The target is a Pseudovibrio phage tail assembly chaperone protein (E, or 41 or 14), possibly a single domain of it: MSEKNKSVTLDLEFPISHDGREIKSLSFRRMKAKDSYVAEGEENELKAGFLLFASLAGVSIEVIEELDVSDLERIGEVIKPLLGKSGQKLTERKPARKKKRTSGAT

The starting design is a 78-residue minibinder: MKEIKELLKKLSEEEREDLLIDMRALRHYFFANFGIKYLRKKEEGGNAKFDEEEFKEMLEELYELMKELVLDVLEENN

The two are predicted to dock like this:
């Protein structure tokens, strides 16, 4: 029996403690219309993105704000298929261009 | 942008509203990723600055995906 609403669970590389509870993973559900405007009126672009992540995970924004940056980046990858038609495009899209090798790496 | 705006006029009102939901999600996704990069730079050096080249690249990719969403809906209706 297939799930009606696909969700994705991310095992955190760096578990956090929030409200006296250890959080070792987050589960993200498919986006609904309401999730598309949870950040309405928010001028801080980073906070706007955190509000979306929190809404999909069913957690407070403080949980997202406590995450290690590497786990935040992983959220961006795992939620791609959850973003409706946009998610399908993100998942199917090839990189627009190969980047030139650059000597700017240190 | 003018090209996407003209394409959107060819859709029904319902199709446009549905696409706008997807376009908002795409915008939030791209801006979140850009902001996370900024946060990492800030934690590493504490004096992160806005990277115009990266921002431009992000906007171009966002634009292309929005156009593809509109075109896919138009092709389904032909």
């Amino acid at each position: 029996m297939s799930e009606k609403n696909k969700s994705v669970t991310l095992d955190l590389e760096f578990p956090i403690s929030h409200d006296g509870r250890e959080i070792k993973s987050l589960s993200f559900r498919r986006m609904k219309a309401k999730d598309s405007y949870v950040a309405e009126g928010e001028e801080n672009e980073l906070k706007a993105g955190f509000l979306l992540f929190a809404s999909l995970a069913g957690v407070s924004i403080e949980v997202i704000e406590e995450l290690d940056v590497s786990d935040l980046e992983r959220i961006g990858e795992v939620i791609k298929p959850l973003l409706g038609k946009s998610g399908q495009k993100l998942t199917e899209r090839k990189p627009a261009r190969k980047k030139k090798r650059t000597s700017g790496a240190t | 942008m003018k090209e996407i705006k003209e394409l959107l006029k060819k859709l029904s009102e319902e199709e446009r509203e549905d696409l706008l939901i997807d376009m908002r999600a795409l915008r939030h996704y791209f801006f979140a990723n850009f902001g996370i990069k900024y946060l990492r730079k800030k934690e590493e050096g504490g004096n992160a600055k806005f990277d115009e080249e990266e921002f431009k690249e992000m906007l171009e990719e966002l634009y292309e995906l929005m156009k593809e969403l509109v075109l896919d809906v138009l092709e389904e209706n032909n």

The site is mostly helical. The binder's second helix lies across a largely hydrophobic surface that includes the target's Met31, Leu46, Phe53, Leu72, Ile79 and Leu83. Its third helix meets the target's Lys85, Lys89, Leu90 and Arg93. Nothing here is measured: all structures and effects on binding come from a structure prediction model's assessment of the interface.

Each variant adds substitutions to the working design, meaning the best binder so far, and is compared with it.

## Variant 1

Phe55Tyr changes a residue with no lasting target contact, and Leu65Ile one that rests against the target's Leu90 and Arg93. The variant is predicted to bind more tightly and becomes the working design. Ile65 lies along the target's Lys89 and Arg93, while Tyr55 stays out of contact. Isoleucine may suit the aliphatic stems of those side chains, though neither substitution is tested alone.

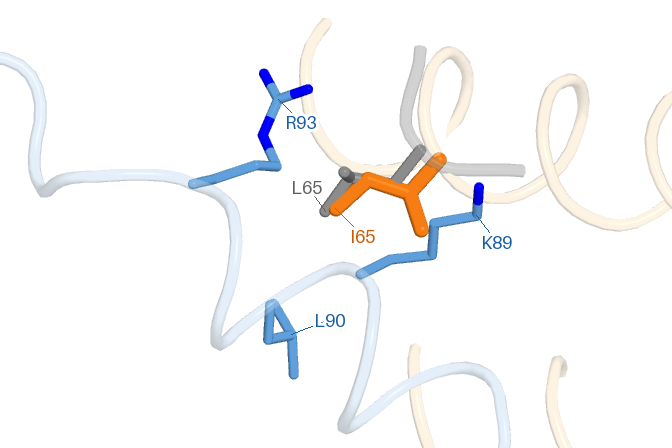
Leu65Ile beside target Lys89, Leu90 and Arg93, with the old side chain gray, the new one orange and target residues blue. Only one of the repeated predictions is pictured each time, with dashes for its possible hydrogen bonds; the text counts only contacts that most of the models share.

## Variant 2

Leu39Lys replaces a contact with the target's Leu46 and Val69, Glu53Leu is off the interface, and Glu64Tyr alters a residue grazing target Arg93. The set is predicted to be tolerated, with no gain, and is not kept. Lys39 reaches target Leu72, perhaps using its carbon chain much as leucine would. Neither other new residue engages the target.

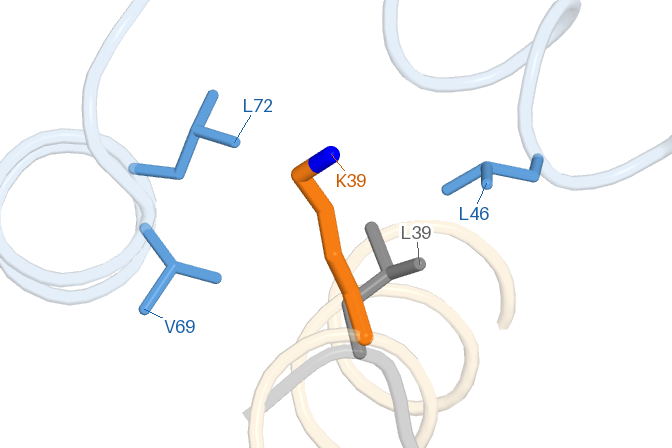
Leu39Lys with target Leu46, Val69 and Leu72.

## Variant 3

Ile21Ser, Asp22Trp, Ala25Val and Ala32Tyr all fall in the second helix. Ile21 touches the target's Ala33 and Ser36, Asp22 hydrogen-bonds with its Lys85 and Ser86, Ala25 meets its Met31, and Ala32 its Gly49. Predicted binding is far weaker, and the variant is dropped. The model cannot place it reliably. Crowding by tryptophan or tyrosine is a plausible cause.

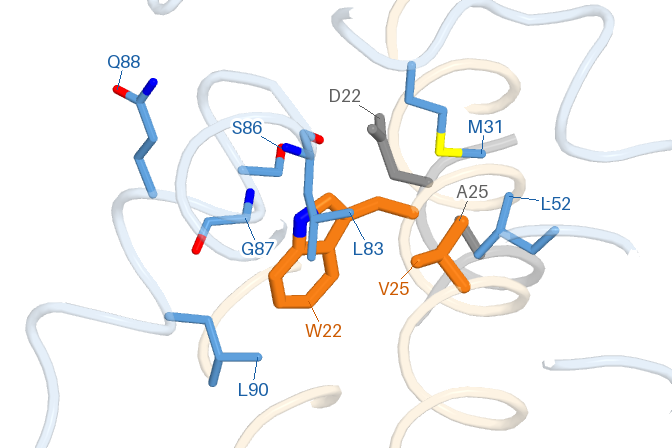
Asp22Trp and Ala25Val near target Met31, Leu52, Leu83 and Ser86.

## Variant 4

Ile36Lys changes a residue nestled among the target's Phe50, Phe53, Leu72 and Glu73. Asp72Glu lengthens a side chain salt-bridged to target Lys89. The pair is predicted to be severely damaging and is discarded. No dependable complex emerges. Burying a charge in the hydrophobic pocket seems a likelier cause than the conservative acid exchange.

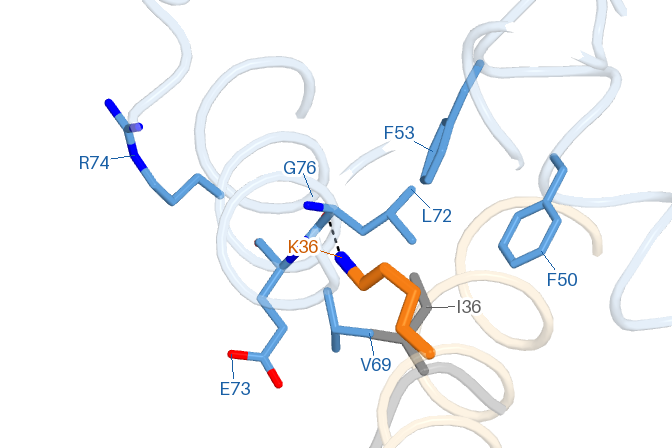
Ile36Lys among target Phe50, Phe53, Leu72 and Glu73.

## Variant 5

Ala25Val and Phe31Leu alter contacts with the target's Met31 and Glu45, respectively, while Glu53His is off the interface. Predicted binding is essentially unchanged, so the working design stays. Val25 adds the target's Ser36, Leu52 and Leu83 to its neighbours, and Leu31 still meets Glu45. Valine evidently can fit, which points to the other substitutions in variant 3.

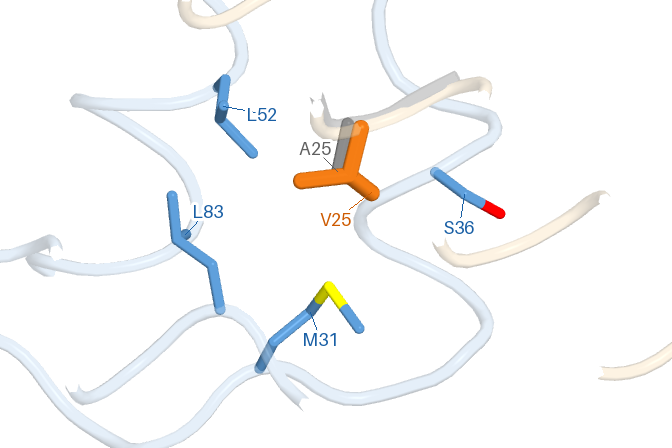
Ala25Val with target Met31, Ser36, Leu52 and Leu83.

## Variant 6

His28Leu replaces a contact with the target's Ala39 and Ala48, and Ala32Gly trims one with its Gly49. Asp51Thr and Glu60Arg involve residues clear of the target. Together they are predicted to be advantageous, and all are carried forward. Leu28 sits against target Ala48 and Leu52, Gly32 only skims the surface, and the binder's Leu39 gains target Phe50. A nonpolar residue at 28 and less bulk at 32 may let the helix seat better.

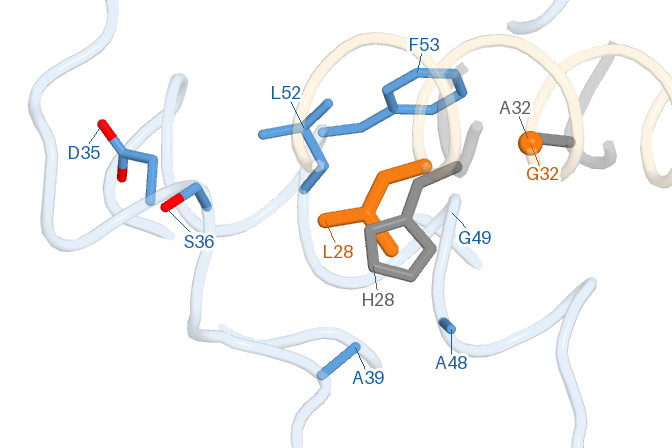
His28Leu and Ala32Gly near target Ala39, Ala48, Gly49 and Leu52.

## Variant 7

Ile4Val lies away from the target, and Phe34Leu changes a residue touching target Leu46. Tighter binding is predicted, so both join the working design. Leu34 keeps the same partner and Val4 has none, leaving the gain unexplained by contacts.

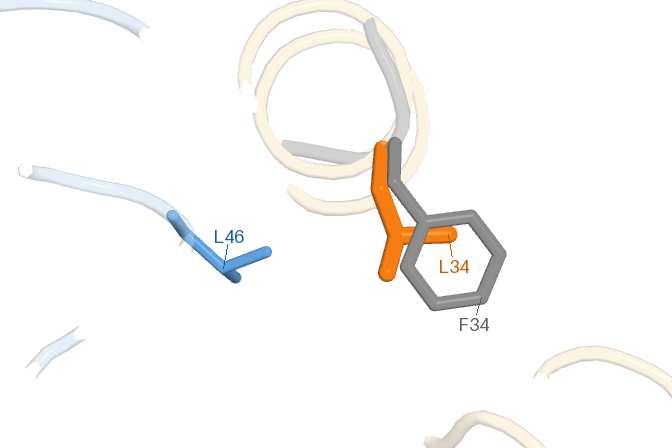
Phe34Leu beside target Leu46.

## Variant 8

Phe31Ile, Glu43Tyr and Ile65Glu replace residues touching, in order, the target's Glu45, its Val69, and its Lys89 and Arg93. This variant is predicted to bind much more weakly and is set aside. Ile31 still meets Glu45, but Tyr43 and Glu65 lose their partners. Despite the positive charges nearby, position 65 may need hydrophobic contact more than an acid.

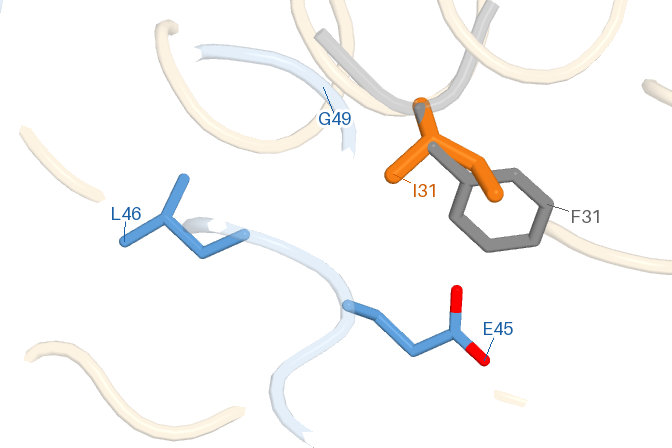
Phe31Ile with target Glu45, Leu46 and Gly49.

## Variant 9

Leu11Val is off the interface, Asp22Gln changes the residue hydrogen-bonded to target Lys85 and Ser86, and Tyr38Val one touching target Leu46. The combination is predicted to be advantageous and is adopted. Gln22 touches Lys85 without the hydrogen bonds, and Val38 retains Leu46. The binder's Phe50 now also reaches Leu46, and its Arg40 hydrogen-bonds to target Ser70. The smaller residue at 38 may make room for these adjustments.

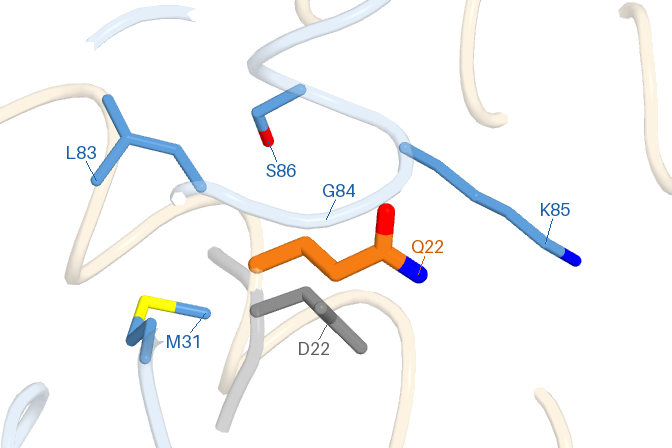
Asp22Gln near target Leu83, Lys85 and Ser86.

## Variant 10

Ile21Tyr enlarges a contact with target Ala33, and Ile36Asp changes the residue in the target's Phe50, Phe53 and Leu72 pocket. Leu69Tyr alters one lying against target Lys85, Ser86 and Lys89. The prediction is for far weaker binding, and none is kept. The binder's placement becomes uncertain. As in variant 4, a charge at 36 is suspect, though either tyrosine could also clash.

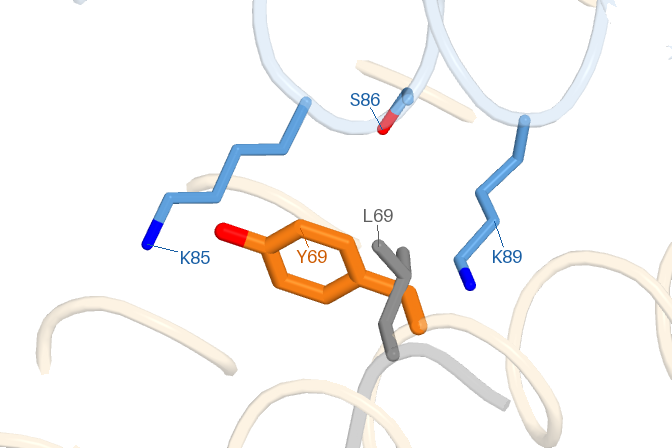
Leu69Tyr, overlaid on the working design's pose, with target Lys85, Ser86 and Lys89.

## Variant 11

Lys5Glu is remote from the target, while Gln22Glu and Phe31Asn change contacts with its Lys85 and Glu45. The set is predicted to be highly damaging and is rejected. Glu22 gains hydrogen bonds to target Lys85 and Ser86, and Asn31 still touches Glu45. However, the binder's Arg27 loses its salt bridge to Glu45, its Ile36 loses target Phe50, and its Phe50 loses target Leu46. A small polar residue at 31 may loosen this region.

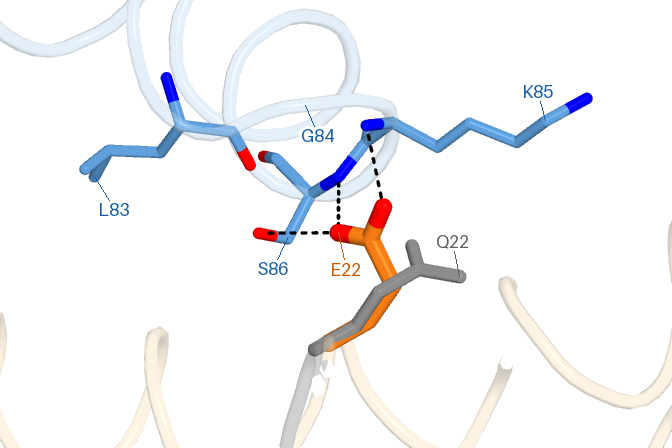
Gln22Glu beside target Gly84, Lys85 and Ser86.

## Variant 12

Gln22Asn shortens the residue against target Lys85, and Leu28Phe enlarges the one against target Ser36, Ala48 and Leu52. Glu76Arg is off the interface. Much weaker binding is predicted, so the working design stands. Asn22 hydrogen-bonds with target Lys85 and Ser86, Phe28 adds target Ala39, and the binder's Asp18 forms a salt bridge with Lys85. These gains do not explain the decline, although the ring may fit poorly.

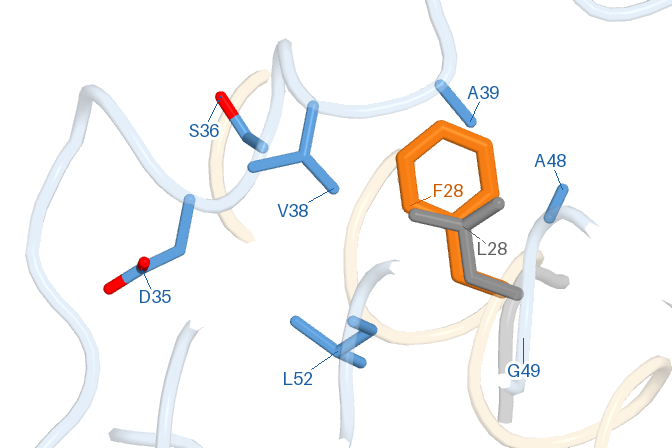
Leu28Phe among target Ser36, Ala39, Ala48 and Leu52.

## Variant 13

Arg24Glu replaces a hydrogen-bond partner of target Tyr37. Phe50Ile and Glu68Lys change residues touching target Leu46 and Lys89. The variant is predicted to bind more weakly and is not retained. Glu24 meets target Ser36 instead, Ile50 loses contact, and Lys68 only brushes target Lys89 and Arg93. Lost contacts and like-charge repulsion could both contribute.

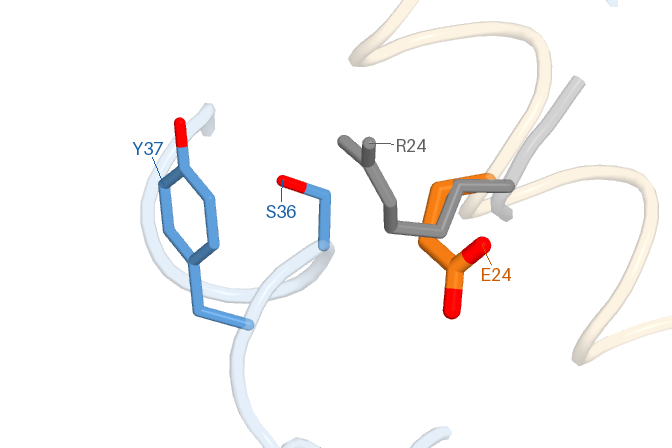
Arg24Glu with target Ser36 and Tyr37.

## Variant 14

Arg27Lys and Asp72Tyr change the salt-bridge partners of target Glu45 and Lys89, and Glu76Val a residue with no partner. The trio is predicted to be damaging and is left behind. Lys27 no longer engages the target, Tyr72 merely rests against Lys89, and the binder's Ile65 loses that lysine. A new bridge from binder Asp18 to target Lys85 apparently cannot offset the two lost.

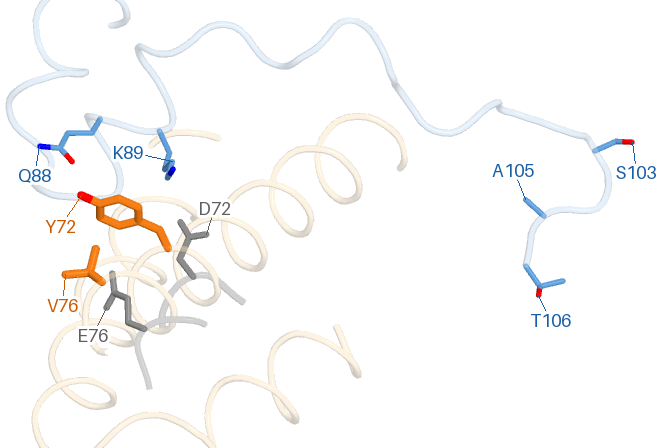
Asp72Tyr and Glu76Val near target Gln88, Lys89 and Thr106.

## Variant 15

Leu28Phe acts at the target's Ser36, Ala48 and Leu52, and Glu68Phe at its Lys89. Predicted binding falls sharply, and the pair is dropped. The model finds no convincing arrangement for the complex. Both variants with Phe28 fare poorly, suggesting that the ring is too bulky there, though it is never tested alone.

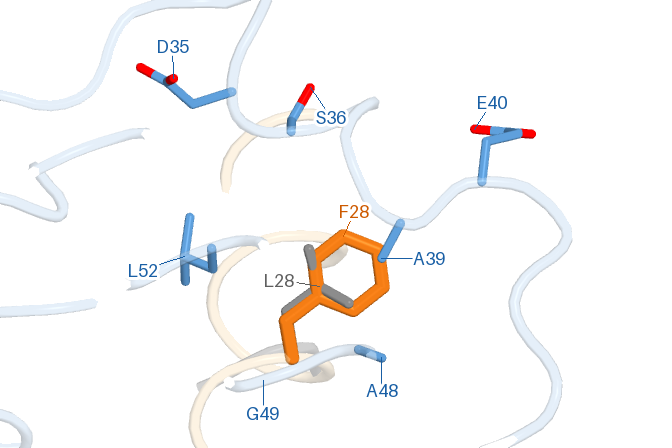
Leu28Phe near target Ser36, Ala48, Gly49 and Leu52.

## Variant 16

Ala25Gly and Phe30Met change residues touching target Met31 and Leu90, while Glu61Ile changes one without a regular partner. This variant is predicted to bind more tightly and becomes the working design. Gly25 makes only glancing contact and Met30 none, but Ile61 lies against target Arg93. The binder's Ile65 gains target Leu90 and its Glu57 bridges to target Lys98, while its Gln22 leaves target Lys85. Closer engagement of the third helix may account for the gain.

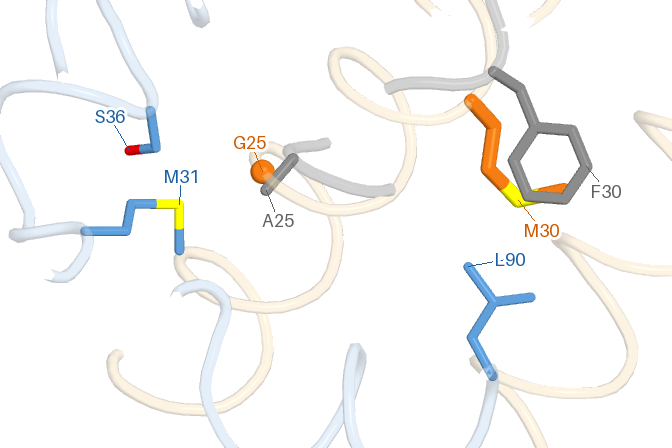
Ala25Gly and Phe30Met with target Met31, Ser36 and Leu90.

## Variant 17

Arg27Asn, Leu39Ile and Ile61Phe alter the partners of target Glu45, Phe50 and Arg93. Tyr29Asn replaces a ring that hydrogen-bonds to the backbone of target Gly76 and contacts its Ile79, Lys80, Leu83 and Leu90. The set is predicted to be severely damaging and is discarded. No trustworthy binding arrangement remains. Losing the extensively engaged tyrosine is a likely cause, though not an isolated one.

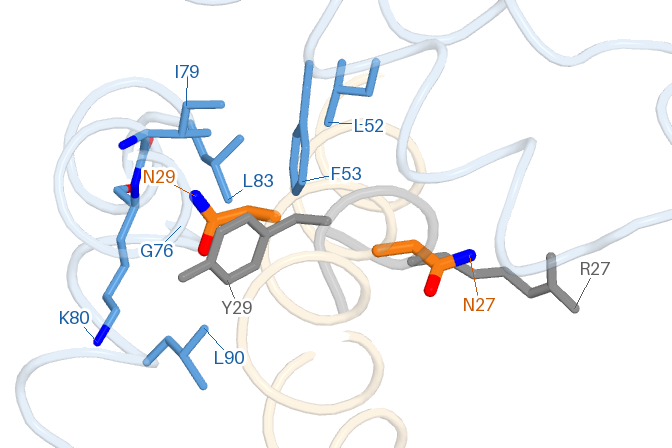
Tyr29Asn and Arg27Asn, overlaid on the working design's pose, with target Gly76, Ile79, Leu83 and Leu90.

## What the predictions favor

The best design is variant 16, which also carries the substitutions of variants 1, 6, 7 and 9. It is predicted to bind far more tightly than the starting design, with a confidently modelled interface.

Its sequence is: MKEVKELLKKVSEEEREDLLIQMRGLRLYMFGNLGIKVLRKKEEGGNAKFTEEEYKEMLRILYEIMKELVLDVLEENN

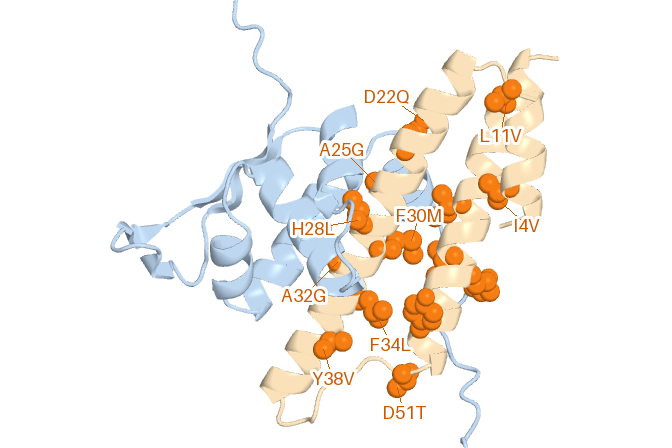
The whole final complex, with the target pale blue, the binder pale orange and side chains that differ from the start as orange spheres.

Substitutions always come in groups, so individual preferences are inferences. The predictions favor a second helix anchored by Tyr29, beside target Ile79 and Leu83, and by Ile36, in the pocket of target Phe50, Phe53 and Leu72. Binder position 28 suits leucine, 31 phenylalanine or leucine, and 25 and 32 small residues. On the third helix, aliphatic side chains at 61, 65 and 69 cover the target's stretch from Lys85 to Arg93.

Around this core, the predictions favor binder Arg24, Arg27 and Arg40 facing target Tyr37, Glu45 and Glu73. They also favor binder acids at 57, 64, 68 and 72 facing target Lys98, Arg93 and Lys89.

The changes to avoid are charges at binder positions 36 and 65, aromatic rings at 28 and 32, and small polar residues at 29 and 31. Extra hydrogen bonds at 22 are no assurance of tighter predicted binding.